Target, an EfeO-type cupredoxin-like domain-containing protein from Mucilaginibacter: MYSCSKSSNQQSAGTGTGGPTGGASVSIQNFAFVPDTIRIKAGQTVTWTNKDSAPHTATSLNGVFGSNNLATNQTFQFTFNTAGTFSYHCTVHPMMATAYVIVTN

Starting binder, a nanobody (VHH): QVQLQESGGGLVQPGSSLRLSCAASGFTSRPYYDHWVRQAPGKGPEWVSIIDDSGKSTNYATSVKGRFSISRDNPSKTLYLQMNSLRPEDSAVYYCARTDPDTGDPSGLDGYDYRGQGTQVTVSS

Here is the predicted structure of the unmutated complex.
Amino acid sequence: MYSCSKSSNQQSAGTGTGGPTGGASVSIQNFAFVPDTIRIKAGQTVTWTNKDSAPHTATSLNGVFGSNNLATNQTFQFTFNTAGTFSYHCTVHPMMATAYVIVTN
Amino acid sequence: QVQLQESGGGLVQPGSSLRLSCAASGFTSRPYYDHWVRQAPGKGPEWVSIIDDSGKSTNYATSVKGRFSISRDNPSKTLYLQMNSLRPEDSAVYYCARTDPDTGDPSGLDGYDYRGQGTQVTVSS
């Protein structure tokens, strides 16, 4: 039985063996968020994993969430409890395209 | 400490291919990320492509995706830009440039840690 990760605005470090149940995963690779748009239900958790050698962040434009620098294979998780569209970007590499989490009830 | 020199530009017809090279000289004890940036007359600089220090991670401006390919050869300290299906709007001076992986991408030519003097690409009918 996998436990759900608690919602956090803080970075999770380490190489995980699996993602949280009932959520979504985003890879950061080739200086891009993949997929660049995800759709989830309120209460679900998104896990970002950096697959690049470069450090990256997942940082919302409106301040709702943000990771520290993620080294290769480091992860960041955030639980979205409020419906809305949340745009975010990497603050280390501003040329990366903006990505989105779309949360519905 | 690092010097960069672009080469391979020229005058070509639309639809042609060119391969740009950027030779690096000088000592570096740490990795840099390499970029191609271009500037057309009367326009601001436009970022074209990035490659990480290993050569595995790359990205491109939307205007060149699918036509341009960035690569590097670390033993020879050489960066390449393969440009296929060239269009008149690709005409510009092309610069190779470097950033520290931790500092992010600059918004202008002067924000790169190093850049070369540029090579002219002209695509005309």

The site lay almost entirely on target loops, in three stretches: N30 and F31 with the strand residue A32, then D52 to P55, and T91 to M95. It mixed nonpolar side chains, such as F31, P55 and M95, with polar ones, such as D52, S53 and H93. Residues are numbered sequentially along each chain, without an antibody numbering scheme.

Every structure and every effect on binding was computed, and none was measured. Each variant was made by swapping residues in the parent, the best design up to that point, and was judged against it. Swaps always refer to the binder.

## Variant 1

S54T + D102M was predicted to be advantageous. The starting nanobody could not be placed reliably on the target, whereas this variant could. In CDR3, M102 lay against target P55, while T54 in CDR2 made no consistent contact. Methionine plausibly suited the nonpolar proline ring better than a charged aspartate, although the two swaps were not separated. Both were carried forward into the new parent.

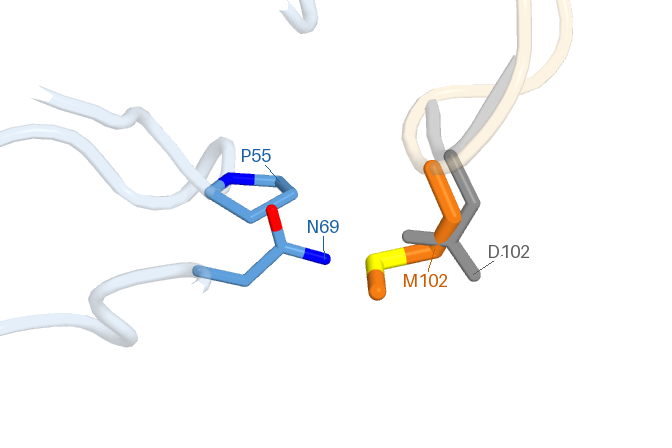
Close-up of D102M near target P55 and N69, with the old side chain in gray, the new one in orange and target residues in blue. Throughout, dashed lines are the polar contacts of just the one model drawn; a bond that most other predictions lack is treated as absent in the text.

## Variant 2

K56S + D105V + P106S was predicted to be tolerated, with no clear gain, so the parent stayed. CDR2 position 56 grazed target N30 as either lysine or serine. In CDR3, D105 had brushed target P94, and valine instead rested on target M95, while position 106 lost its faint touch on that methionine. The added nonpolar contact did not translate into a better design.

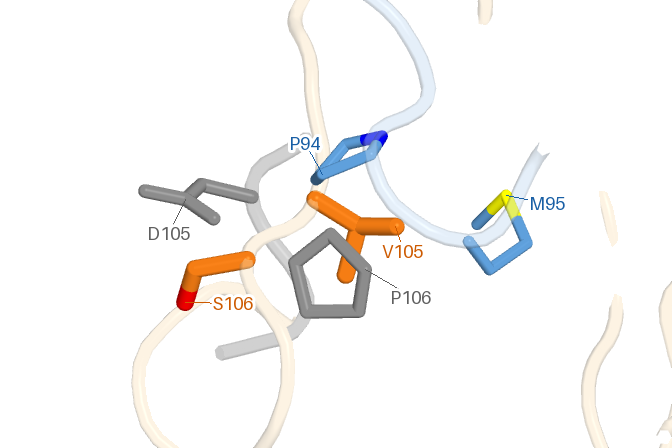
D105V and P106S beside target P94 and M95.

## Variant 3

D52L + D105E was predicted to be severely damaging and was dropped. Binder D52, in CDR2, had packed against target F31 and hydrogen-bonded to target S53, while D105 only skimmed target P94. The variant had no dependable binding mode. Leucine resembles aspartate in shape, but its side chain cannot form hydrogen bonds, making D52L the likelier culprit.

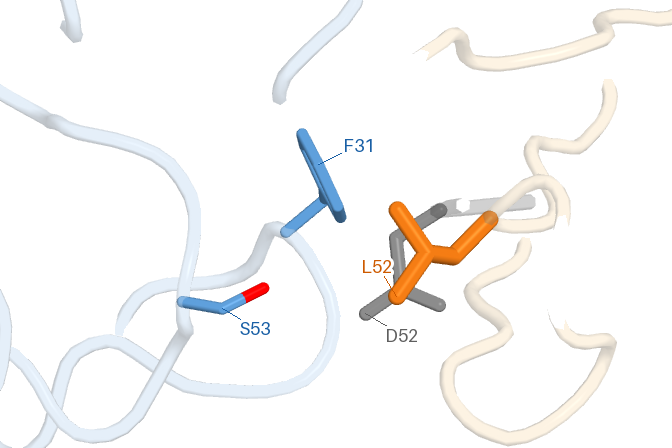
D52L with target F31 and S53.

## Variant 4

S57T + D105G was predicted to be damaging, leaving the parent in place. S57 in CDR2 had sat against target F31 and hydrogen-bonded to target D52; after the swaps, the nanobody's placement became uncertain. Threonine keeps the hydroxyl but adds a methyl group that may have crowded this spot. Glycine at 105 could also have loosened CDR3.

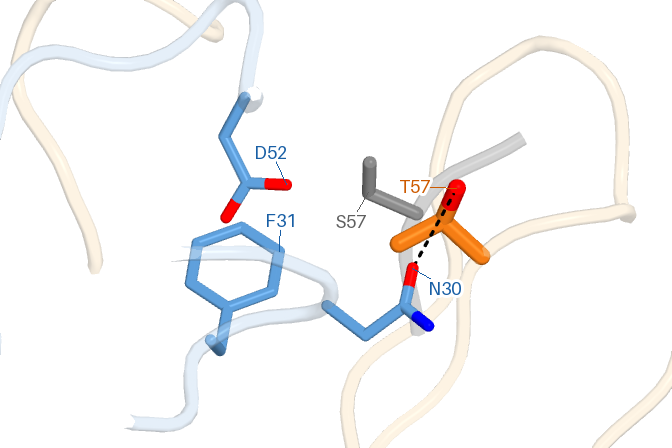
S57T near target N30, F31 and D52.

## Variant 5

S57A + G104Q was predicted to be tolerated but was not adopted. Alanine kept the packing against target F31 and gave up the hydrogen bond to target D52, suggesting that this bond was dispensable. In CDR3, G104 had grazed target V92, and glutamine lightly touched T91 as well. Binder I50 also gained contact with target M95, which may have offset a small loss.

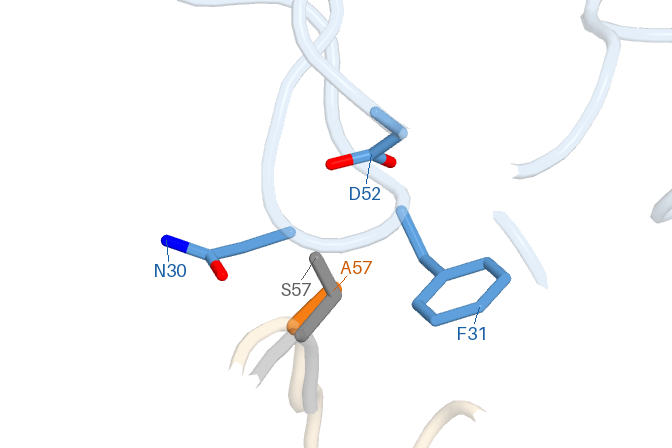
S57A alongside target N30, F31 and D52.

## Variant 6

The pair S57V + T58L was predicted to be damaging and was set aside. In the parent's CDR2, S57 met target F31 and D52, and T58 formed a backbone hydrogen bond with target N30. No convincing complex emerged for the variant. A backbone bond needs no particular side chain, so branched valine at 57 was a reasonable suspect, echoing the earlier threonine.

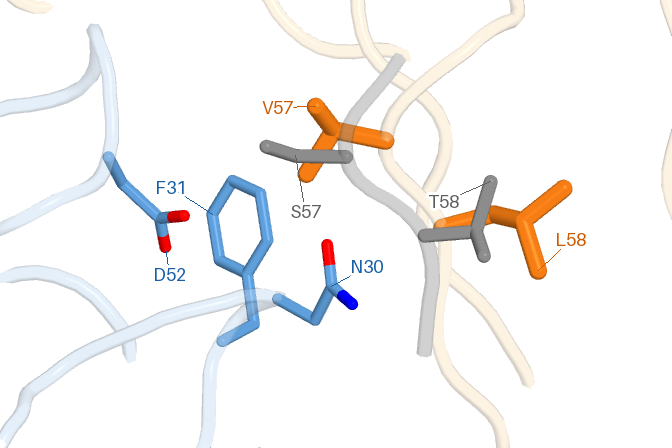
S57V and T58L with target N30, F31 and D52.

## Variant 7

D52W + T58H + P106F was predicted to be strongly damaging, and the parent was retained. The old residues had contacted target F31 and S53, N30, and more faintly M95, respectively. With three bulky rings in their place, the nanobody found no reliable fit. Tryptophan at 52 probably both crowded target F31 and sacrificed the bond to target S53, though the other swaps may have contributed.

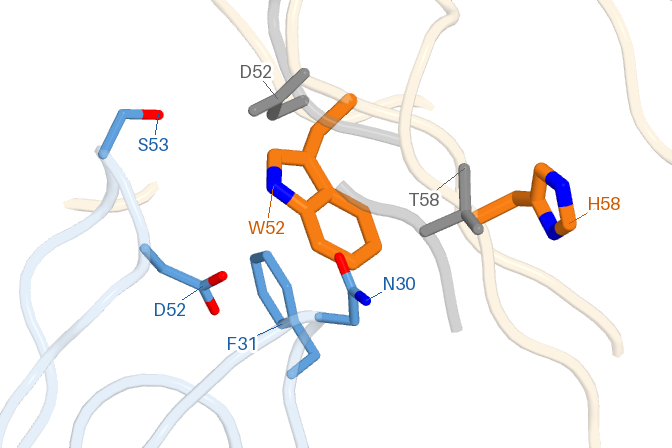
D52W and T58H near target N30, F31, D52 and S53.

## Variant 8

P101A + P106A was predicted to be damaging and went no further. These CDR3 prolines had made only glancing contacts, P101 with target P55, V92 and H93, and P106 with target M95. Such light touches did not explain why the variant lacked a well-defined position. Proline restricts the backbone, so removing both may have left the loop too flexible.

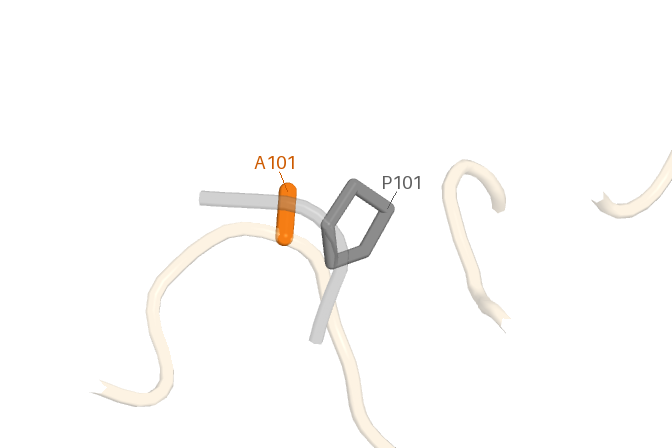
P101A, with the variant laid onto the parent's pose and no target residue close enough to draw.

## Variant 9

T28S + M102D + G104Y was predicted to be tolerated, and the parent remained. CDR1 position 28 made no stable contact either way. Restoring aspartate at 102 traded packing against target P55 for light touches on P55, N69 and V92. Meanwhile, Y104 settled against target P94 and binder I50 against target M95. These gains may have balanced the loss of methionine.

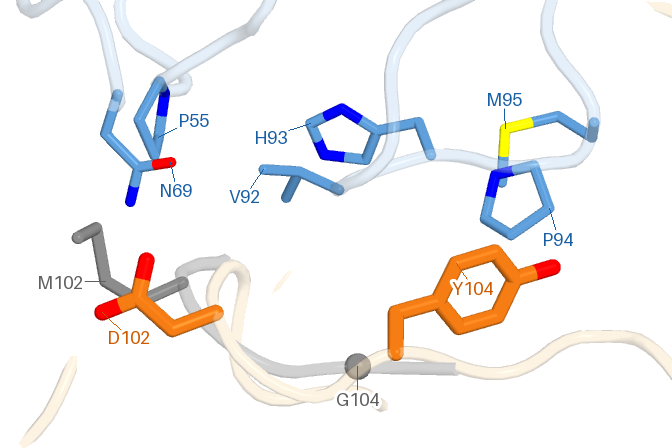
G104Y and M102D with target P55, N69 and V92 to M95.

## Variant 10

T28S + D53S + S57N was predicted to be highly damaging and was discarded. Binder D53 in CDR2 had merely brushed target S53, whereas S57 was seated against target F31 and D52. The variant could not be positioned with confidence. Since T28S had already appeared in a tolerated variant, suspicion fell on the larger side chain at 57 or the lost charge at 53.

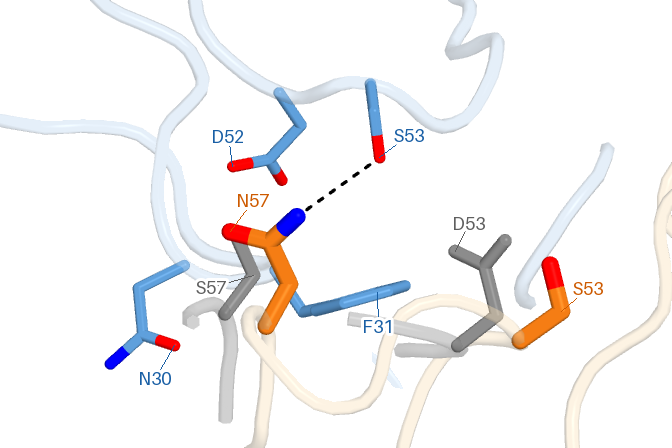
S57N and D53S beside target N30, F31, D52 and S53.

## Variant 11

D53S + S57H was predicted to be severely damaging, so neither swap was kept. Again no trustworthy complex formed. A histidine ring may have been too large for the space serine occupied beside target F31. However, this variant shared D53S with the previous one, so that swap could also have accounted for both results.

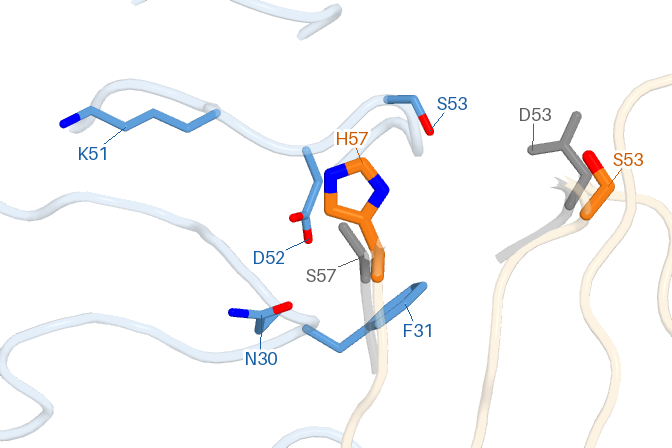
S57H and D53S, with the variant laid onto the parent's pose, near target N30, F31, K51, D52 and S53.

## Variant 12

S57K + P106V was predicted to be damaging, and the parent stood. The swaps replaced the serine against target F31 and the proline grazing target M95, and the binding mode became unclear. Lysine might in principle have paired with target D52, but no benefit was evident. Its length fitted the pattern of larger residues faring poorly at 57, although losing the proline may also have mattered.

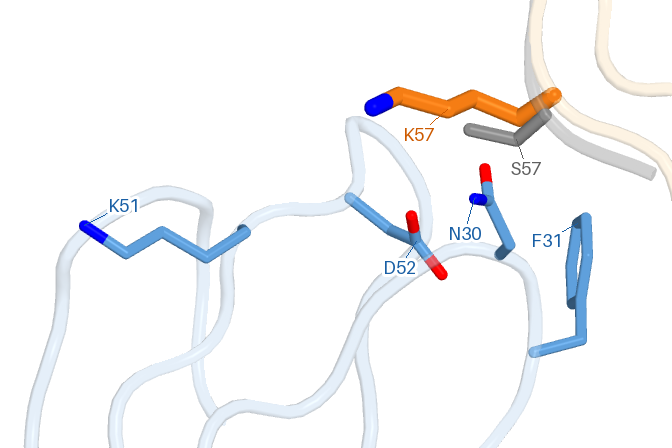
S57K with target N30, F31, K51 and D52.

## Variant 13

T54S + M102Y was predicted to be tolerated, without displacing the parent. Neither threonine nor serine at 54 held a consistent contact, and tyrosine at 102 lay against target P55 as methionine had. The proline apparently accepted either an aromatic ring or a flexible nonpolar chain as its partner.

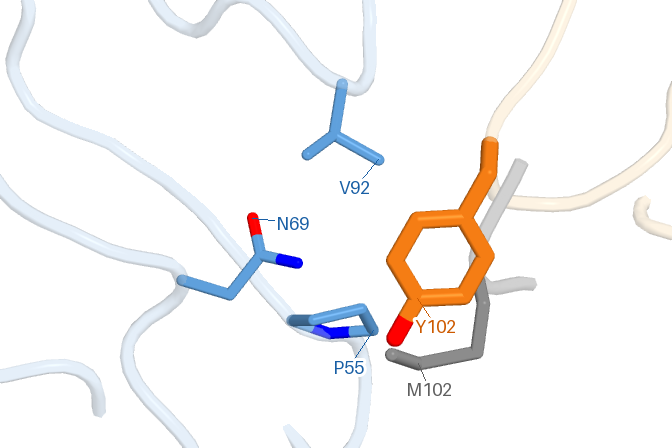
M102Y near target P55, N69 and V92.

## Variant 14

Y33D + T103S + G104F was predicted to be strongly advantageous and became the parent. In CDR1, Y33 had packed against target F31 and A54 and hydrogen-bonded to the A54 backbone. The shorter D33 kept the F31 contact and bonded instead to target H93, whose ring can donate a hydrogen bond to a carboxylate.

Elsewhere, binder I50 gained packing with target M95, and P101 with target P55, perhaps because removing the tyrosine let the surfaces settle together. Neither S103 nor F104 made a steady contact, which pointed to Y33D without isolating it.

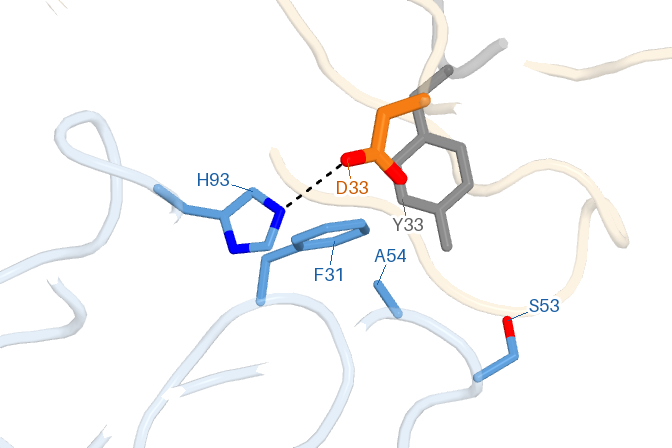
Y33D among target F31, S53, A54 and H93.

## Variant 15

I50W + T58Y + P106N was predicted to be very damaging and was not retained. I50 in CDR2 had rested against both target F31 and M95, T58 had its backbone bond with target N30, and P106 had no lasting contact. The variant lacked a credible placement. Tryptophan may have overfilled the space that isoleucine fitted, though the other swaps could not be cleared.

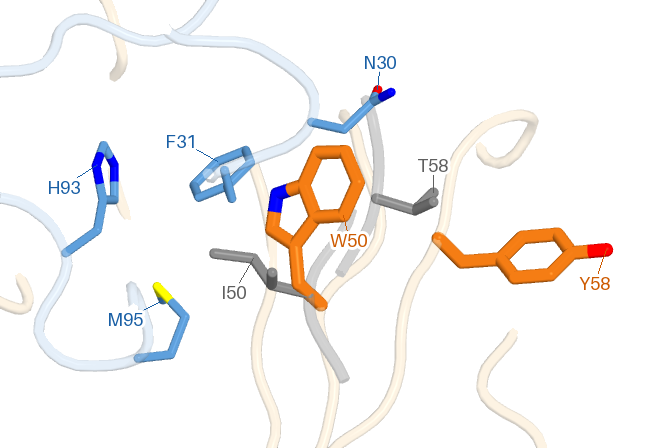
I50W and T58Y with target N30, F31, H93 and M95.

## Variant 16

D33Y + T54S + F104G was predicted to be strongly damaging, leaving the parent unchanged. Tyrosine recovered its contacts with target A54 but lost the bond to target H93. Position 54 lost a faint touch on target S53. Light contacts from G104 to target V92 and P94, and new packing of D105 against P94, did not compensate. S103 was still present, so it seemed insufficient for the earlier gain, strengthening the case for D33, possibly helped by F104.

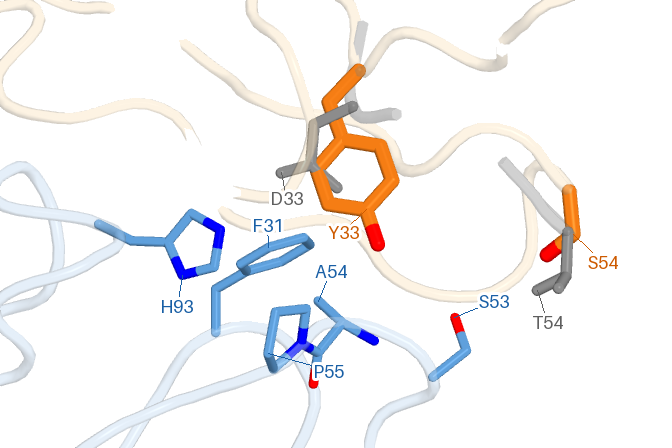
D33Y and T54S near target F31, S53, A54, P55 and H93.

## Variant 17

T58R + P101I was predicted to be advantageous, and both swaps were kept. R58 preserved the backbone hydrogen bond with target N30, and I101 lay against target P55 as proline had. Binder F104 gained packing with target H93, while N59 lost its packing against target F31, and M102 against target P55. Isoleucine may have let CDR3 reseat itself, but the contacts alone did not explain the improvement.

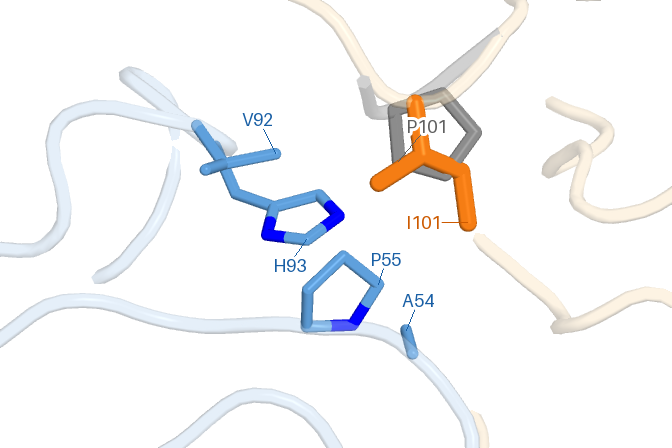
P101I beside target A54, P55, V92 and H93.

## The resulting design

Variant 17 was the best overall. It carried Y33D + S54T + T58R + P101I + D102M + T103S + G104F, had a confidently modelled interface and was predicted to be far better than the start.

Final sequence: QVQLQESGGGLVQPGSSLRLSCAASGFTSRPYDDHWVRQAPGKGPEWVSIIDDTGKSRNYATSVKGRFSISRDNPSKTLYLQMNSLRPEDSAVYYCARTDIMSFDPSGLDGYDYRGQGTQVTVSS

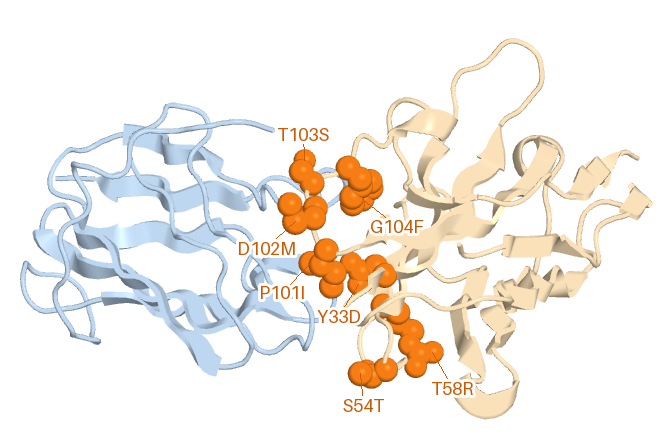
The whole final complex, with the target in pale blue, the binder in pale orange and side chains that differ from the start as orange spheres.

## What this target wanted

The predictions favored compact side chains around target F31: aspartates at binder positions 33 and 52, hydrogen-bonded to target H93 and S53 respectively, isoleucine at 50, and serine or alanine at 57. Binder I50 and framework W47 covered target M95. R58 made a backbone hydrogen bond with target N30, and N59 bonded to the backbone of target N30 and F31.

In CDR3, the favored contacts were nonpolar: I101 on target P55, F104 on target H93 and P94, and P106 on target P94.

The predictions disfavored variants with anything larger than serine at binder position 57, leucine or tryptophan at 52, tryptophan at 50, serine at 53, tyrosine restored at 33, or alanine at both 101 and 106. Because swaps always came in groups, these preferences remained inferences. Together they favored keeping bulk away from target F31 and placing larger nonpolar side chains in CDR3.